The target was a bacterial pentapeptide repeat-containing protein.

Target sequence: MICFLTGFRYNIMRILGILLLACTGMTTPVLTGAALAECTDFAAPGVNWRRCFQDGQSLPDSDLTGAQLRDATFKRADLNNSLFIGADIYRGKFISAKLENADFTDANLQSADFTKAELADANFTNADLRNARFVGAILHGANFTNASVEGAIFRNADLSGAIWIDGVRVCKQGSVGTCR

Starting binder sequence: SNETEEEREEKKEMVSEQIDLLIEKLKATESPKNKKIIITMIKNTTNQLILTILIGFGVPEELVELLQ

Structure prediction before any mutation:
């Protein structure tokens, strides 16, 4: 009495196959060939994931030190405890990502999008955060020591307990949108 | 709130090709541990493609999140 379940899985896979065929029939200025194949590489120091789609991936405890992540997307990805030390993350997207304890020391995060990201205890020491978006992000205890934050948007961000850019000021409990 | 139709179509095409490449990587992989990682990557990537399609049909995003 497994025919129903196998029939159900077959129908879902057939529907997905039809959708994939429709998608692959379109021309587009997206990653193709060898560059797109690099998007399937496992997480590793120096990995080239420029413009790659990693939304929803399970990447906790990953070592992405020095990775090339320019224009990559990690929407809703699990990146808790991951290392991004010195990574190039220009215009990277982390919307609603889990990034607790993530280490962005020395990272290029210009124009990166952390909207609604969970960034408790994340380390941004020496990071370039110019024009980054933290709209609605949870930044409890995050470390911004020596970070560049010109033009960054903290609207609705919870900065309670964060260490601010001089490395001394600790944002008061209830710091929403600004470090008080 | 106005993701363009062009942006959605570009995303669908890239994600579809990425899934094809992950399937090829799975076929070439012998390690059971690495096979499991690749299968999880395929599942998660496919789930995100389905969410993109549903949002394009006008399904509210919070309702789509229930499928994760």
């Amino acid at each position: 009495m497994i025919c129903f379940l196998t029939g159900f899985r077959y129908n879902i896979m057939r529907i997905l196959g039809i959708l994939l065929l429709a998608c692959t029939g379109m021309t587009t200025p997206v990653l193709t060939g060898a560059a797109l194949a690099e998007c399937t590489d496992f997480a590793a120091p120096g990995v080239n994931w420029r413009r790659c789609f990693q939304d929803g991936q399970s990447l906790p405890d990953s070592d992405l030190t020095g990775a090339q992540l320019r224009d990559a997307t990690f929407k809703r990805a699990d990146l808790n405890n991951s290392l991004f030390i010195g990574a190039d993350i220009y215009r990277g997207k982390f919307i609603s990502a889990k990034l607790e304890n993530a280490d962005f020391t020395d990272a290029n995060l210009q124009s990166a999008d952390f909207t609604k990201a969970e960034l408790a205890d994340a380390n941004f020491t020496n990071a370039d955060l110019r024009n980054a978006r933290f709209v609605g992000a949870i930044l409890h205890g995050a470390n911004f020591t020596n970070a560049s934050v010109e033009g960054a948007i903290f609207r609705n961000a919870d900065l309670s307990g964060a260490i601010w850019i001089d490395g001394v000021r600790v944002c008061k409990q209830g710091s929403v949108g600004t470090c008080r | 709130s106005n993701e363009t139709e062009e942006e959605r179509e570009e995303k669908k095409e890239m994600v579809s090709e990425q899934i094809d490449l992950l399937i090829e990587k799975l076929k070439a992989t012998e390690s059971p541990k690495n096979k499991k990682i690749i299968i999880t990557m395929i599942k998660n990537t496919t789930n995100q493609l389905i969410l993109t399609i549903l949002i394009g049909f006008g399904v509210p995003e919070e309702l789509v999140e229930l499928l994760q």

Nothing was measured experimentally; all structures and binding effects were computational predictions.

The first mutant combined K25F in helix 1 with E65S in helix 3 and came out far behind the starting template in the prediction. Binder Lys25 had rested against target Thr40 and Phe42, while binder Glu65 had formed a salt bridge with target Arg76. The mutant could not be placed reliably, so its contacts were unknown, and neither edit could be blamed alone.

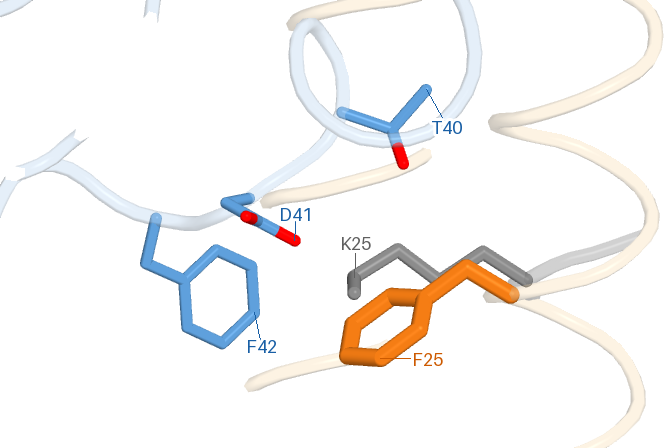
K25F is shown near target Thr40, Asp41 and Phe42, with the old side chain gray, the new one orange and target residues blue. Here and below, any dashes link polar atoms that lie close in one sampled model; the discussion ignores those that don't recur across predictions.

With K25H alone, the modelled interaction became much weaker, again without a dependable pose. Both replacements for binder Lys25 had been rings, which suggested that a long, flexible, positively charged side chain better suited target Thr40, Phe42 and the acidic Asp41 between them.

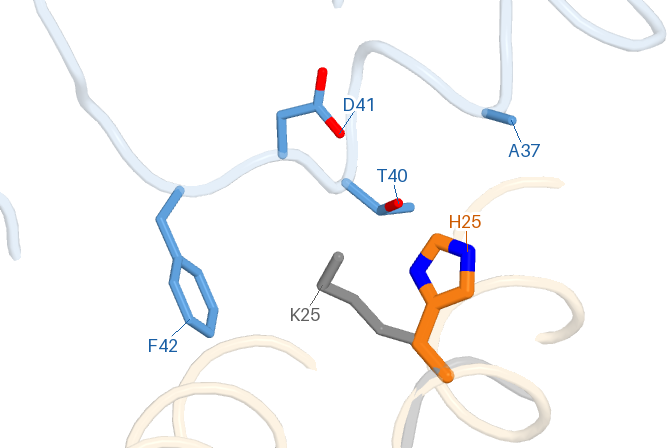
K25H is shown with target Ala37, Thr40, Asp41 and Phe42.

Pairing E10Q in helix 1 with Q48F in helix 2 weakened the modelled interaction. Binder Glu10 had only grazed the target, whereas Gln48 had lain against target Phe53, Asp55 and Gly56 and hydrogen-bonded to Arg76. A phenylalanine side chain cannot make that bond, a plausible cost, but the pose was uncertain and the edits were not separated.

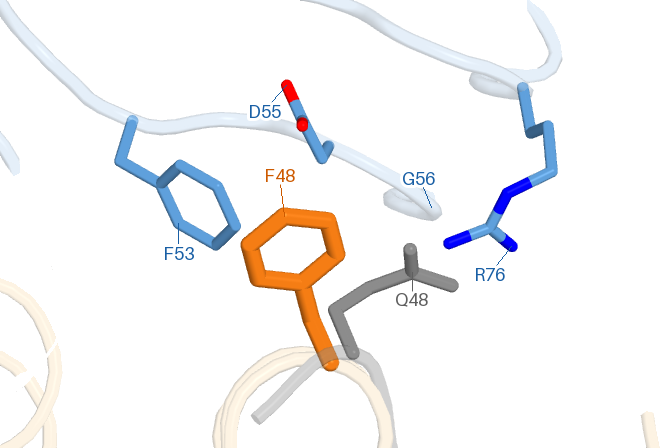
Q48F is shown among target Phe53, Asp55, Gly56 and Arg76.

Q18L, in helix 1, came out ahead in the prediction and became the template. Binder Gln18 had hydrogen-bonded to the backbone of target Phe53; the leucine instead packed against target Leu36. Binder Lys25 also gained a hydrogen bond to the backbone of target Thr40 and a salt bridge with Asp41. Nonpolar packing, perhaps helped by these new bonds, apparently outweighed the bond given up.

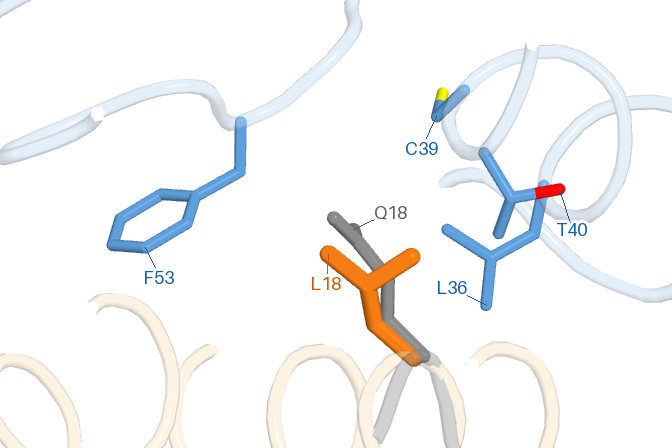
Q18L is shown with target Leu36, Cys39, Thr40 and Phe53.

The E6Q mutant, edited early in helix 1, fell far behind this template in the prediction. Neither side chain made a lasting contact with the target, yet the binder shifted: its Met14 left target Leu36, and its Gln68 gained a hydrogen bond to target Arg76. The contacts did not explain why removing this charge mattered so much.

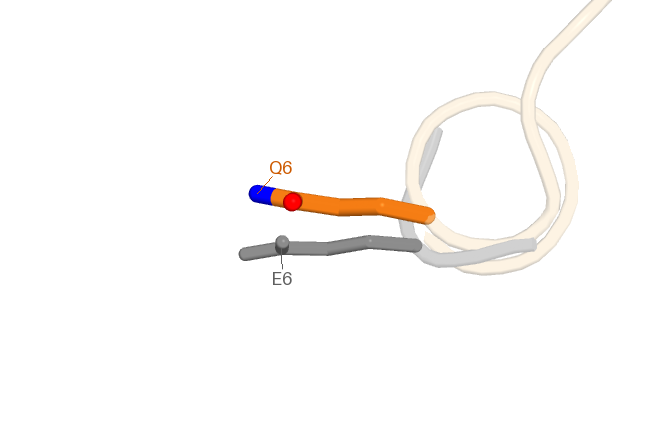
E6Q is shown with no target residue close enough to draw.

V15M, also in helix 1, made the modelled interaction much weaker. Binder Val15 had packed against target Phe53, but methionine found no stable partner. In the altered pose, binder Lys11 and Met14 also lost Phe53, while binder Ile37 and Thr40 picked up target Gln57. The longer side chain probably did not fit the cluster around the aromatic ring.

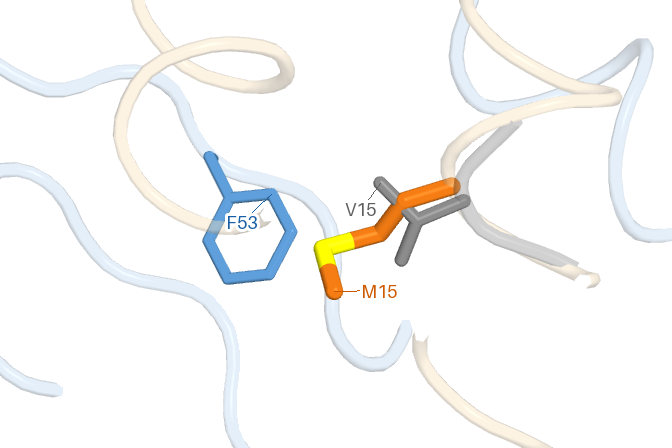
V15M is shown beside target Phe53.

The prediction put the neighbouring edit, M14L, far behind the template. Binder Met14 had touched both Leu36 and Phe53 of the target, and the leucine mutant gave no trustworthy pose. Since both side chains are hydrophobic, the reach and flexibility of methionine may have been what mattered.

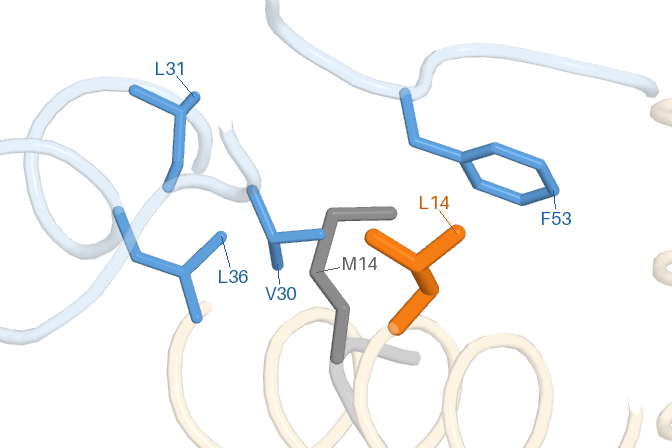
M14L is shown with target Val30, Leu31, Leu36 and Phe53.

With V59I, in a binder loop, the modelled interaction got much weaker. Neither valine nor isoleucine held a contact with the target. Elsewhere, hydrogen bonds disappeared between the backbone of binder Met41 and target Gln57, and between binder Gln48 and target Arg76, although binder Lys11 also left the like charge of target Lys75. The extra bulk may have disturbed the binder's own packing, but no direct contact explained the result.

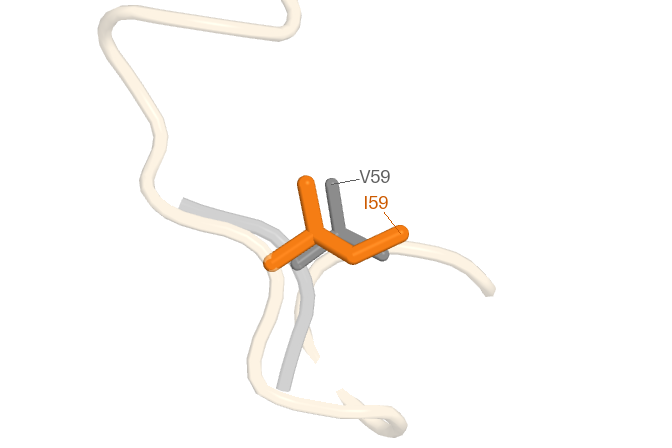
V59I is shown without target residues, as none lay near enough.

K11Q in helix 1 and I38Y in helix 2 together left the modelled interaction about unchanged. Binder Lys11 had leaned on target Phe53 close to the positive Lys75; glutamine removed that like-charge pairing but only brushed Phe53. Binder Tyr38 met target Phe42, as isoleucine had. The pose moved, bringing binder Leu18 and Thr45 onto Phe53 while binder Lys25 lost its bonds to target Thr40 and Asp41 and its contact with Phe42. Gains and losses may have cancelled, and the template was kept.

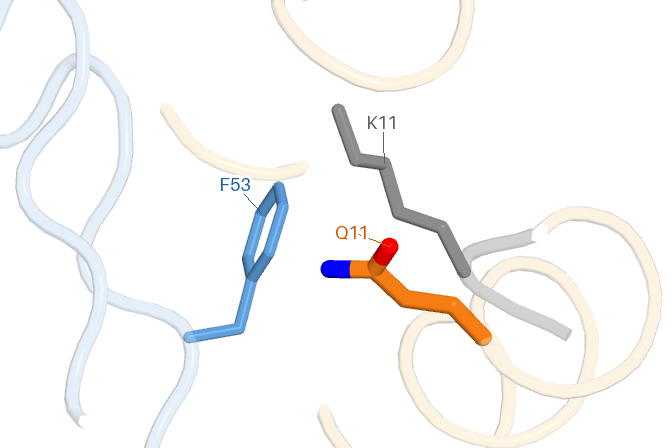
K11Q is shown next to target Phe53.

T45I, in helix 2, came out far behind in the prediction. Binder Thr45 had hydrogen-bonded to target Gln57. Isoleucine keeps threonine's branched shape but lacks its hydroxyl, so losing that bond was a likely cause, although the mutant's placement was too uncertain to confirm it.

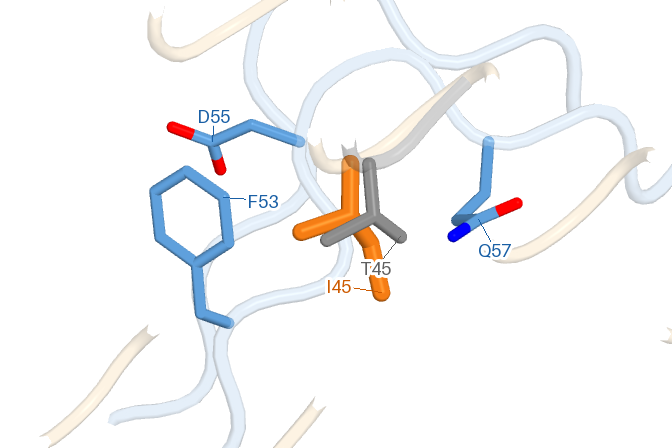
T45I is shown with target Phe53, Asp55 and Gln57.

N34D, near the start of helix 2, strengthened the modelled interaction and joined Q18L in the template. Binder Asp34 lay against target Phe42 just as asparagine had. The differences were in helix 1: binder Glu17 gained a hydrogen bond to the backbone of target Gly33, and binder Leu18 reached target Phe53, while binder Lys25 lost its bonds to target Thr40 and Asp41. The new charge formed no salt bridge, so the benefit seemed indirect.

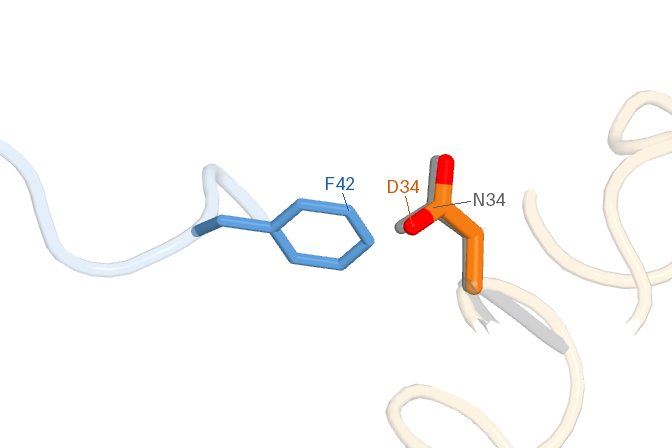
N34D is shown beside target Phe42.

The helix 1 edit L21H left the mutant far behind the updated template in the prediction. Binder Leu21 had nestled against target Leu36 and Ala37, whereas histidine only skimmed target Thr40. The binder moved, and its Met41, Asn44 and Gln48 lost their packing with target Phe42, Gln57 and Gly56, respectively. A polar ring appeared to be a poor match for this nonpolar patch.

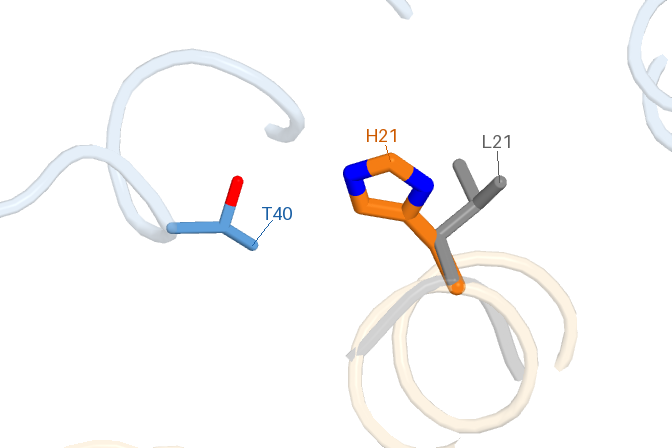
L21H is shown near target Thr40.

A mutant carrying M41R and F57D, both in helix 2, came out roughly level in the prediction and was not carried forward. Binder Met41 had packed against target Thr40, Phe42 and Gln57. Arginine gave up Phe42, kept the rest along with the backbone bond to Gln57, and added hydrogen bonds to target Gln54 and the backbone of Cys39, Thr40 and Asp41. Binder position 57 had no persistent target contact in either form, and binder Gln68 came off target Arg76. The new bonds may merely have repaid the lost packing, or F57D may have masked a gain.

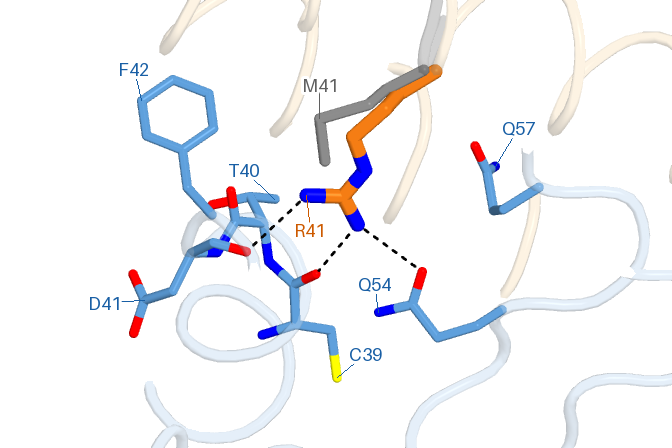
M41R is shown among target Cys39, Thr40, Asp41, Phe42, Gln54 and Gln57.

The adjacent helix 2 edits N44R and T45Q made the modelled interaction much weaker. Binder Asn44 had touched target Gly56 and Gln57; arginine stayed on Gln57 and bonded to the Gly56 backbone. Binder Gln45 exchanged threonine's bond to Gln57 for packing against target Phe53 and a bond to its backbone. Binder Leu18 moved from Phe53 to target Cys39, and binder Glu17 and Met41 lost the Gly33 bond and Gln57 packing, respectively. Taken with T45I, this suggested that the threonine's bond to Gln57 was valuable, though N44R could have contributed.

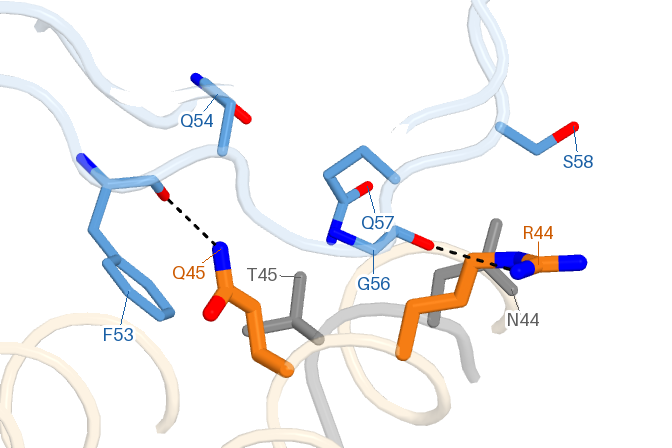
N44R and T45Q are shown with target Phe53, Gln54, Gly56, Gln57 and Ser58.

T40E and T52I, both in helix 2, came out ahead in the prediction and entered the template. Binder position 40 made only glancing contact with target Gln57 and Ser58 before and after. Binder Thr52 had lacked a steady partner, but Ile52 packed against target Phe53, and binder Glu61 gained a salt bridge with target Lys75. Fuller nonpolar coverage of Phe53 was a plausible reason, although neither edit was tested alone.

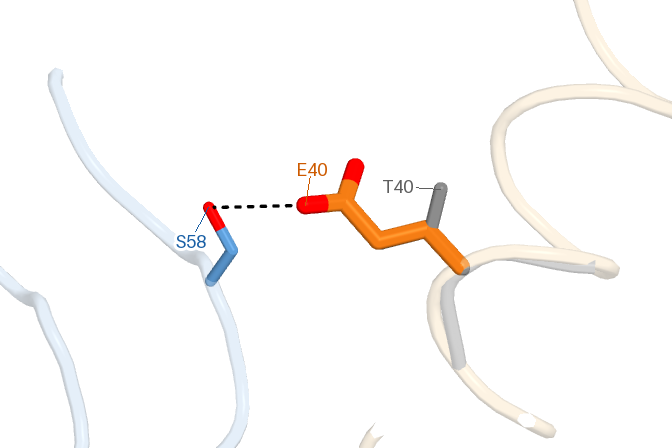
The binder edit T40E is shown near target Ser58.

That mutant was the best design overall. It carried Q18L, N34D, T40E and T52I, had a confidently modelled interface, and finished far ahead of the starting binder in the prediction.

Final binder sequence: SNETEEEREEKKEMVSELIDLLIEKLKATESPKDKKIIIEMIKNTTNQLILIILIGFGVPEELVELLQ

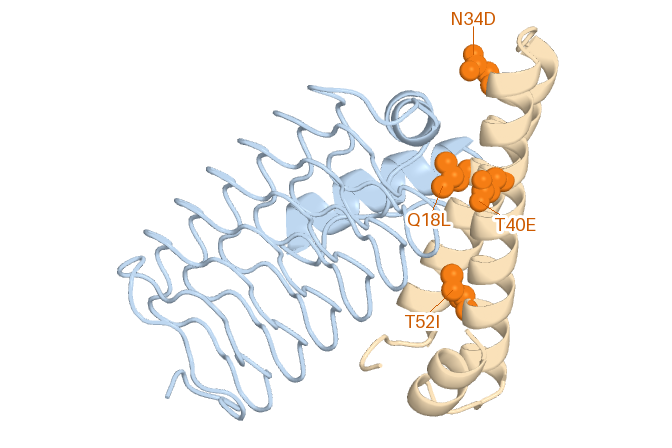
The whole final complex is shown with the target pale blue, the binder pale orange and the side chains that differ from the start as orange spheres.

The predictions favored a binder that covered the target's hydrophobic side chains with closely fitting partners. Target Phe53 was surrounded by binder Lys11, Met14, Val15, Leu18, Gln48 and Ile52, and target Leu36 by binder Met14, Glu17, Leu18 and Leu21. The preferred binder residues were a flexible methionine at 14, a small valine at 15, leucines at 18 and 21, and possibly a nonpolar side chain at 52. Target Phe42 was covered by binder Lys25, Asp34, Ile37, Ile38 and Met41, with lysine favored at 25 and aspartate at 34; tyrosine at 38 and arginine at 41 were tolerated within paired edits.

The predictions also favored keeping the hydrogen bonds from binder Thr45 to target Gln57 and from binder Gln48 to target Arg76. In the best design, binder Glu13, Glu61 and Glu65 added salt bridges with target Arg14, Lys75 and Lys116, respectively. Rings at binder positions 21 and 25, extra length at 15, branching at 14 and replacement of Thr45 were disfavored, as were E6Q and V59I, conservative edits away from the contact surface.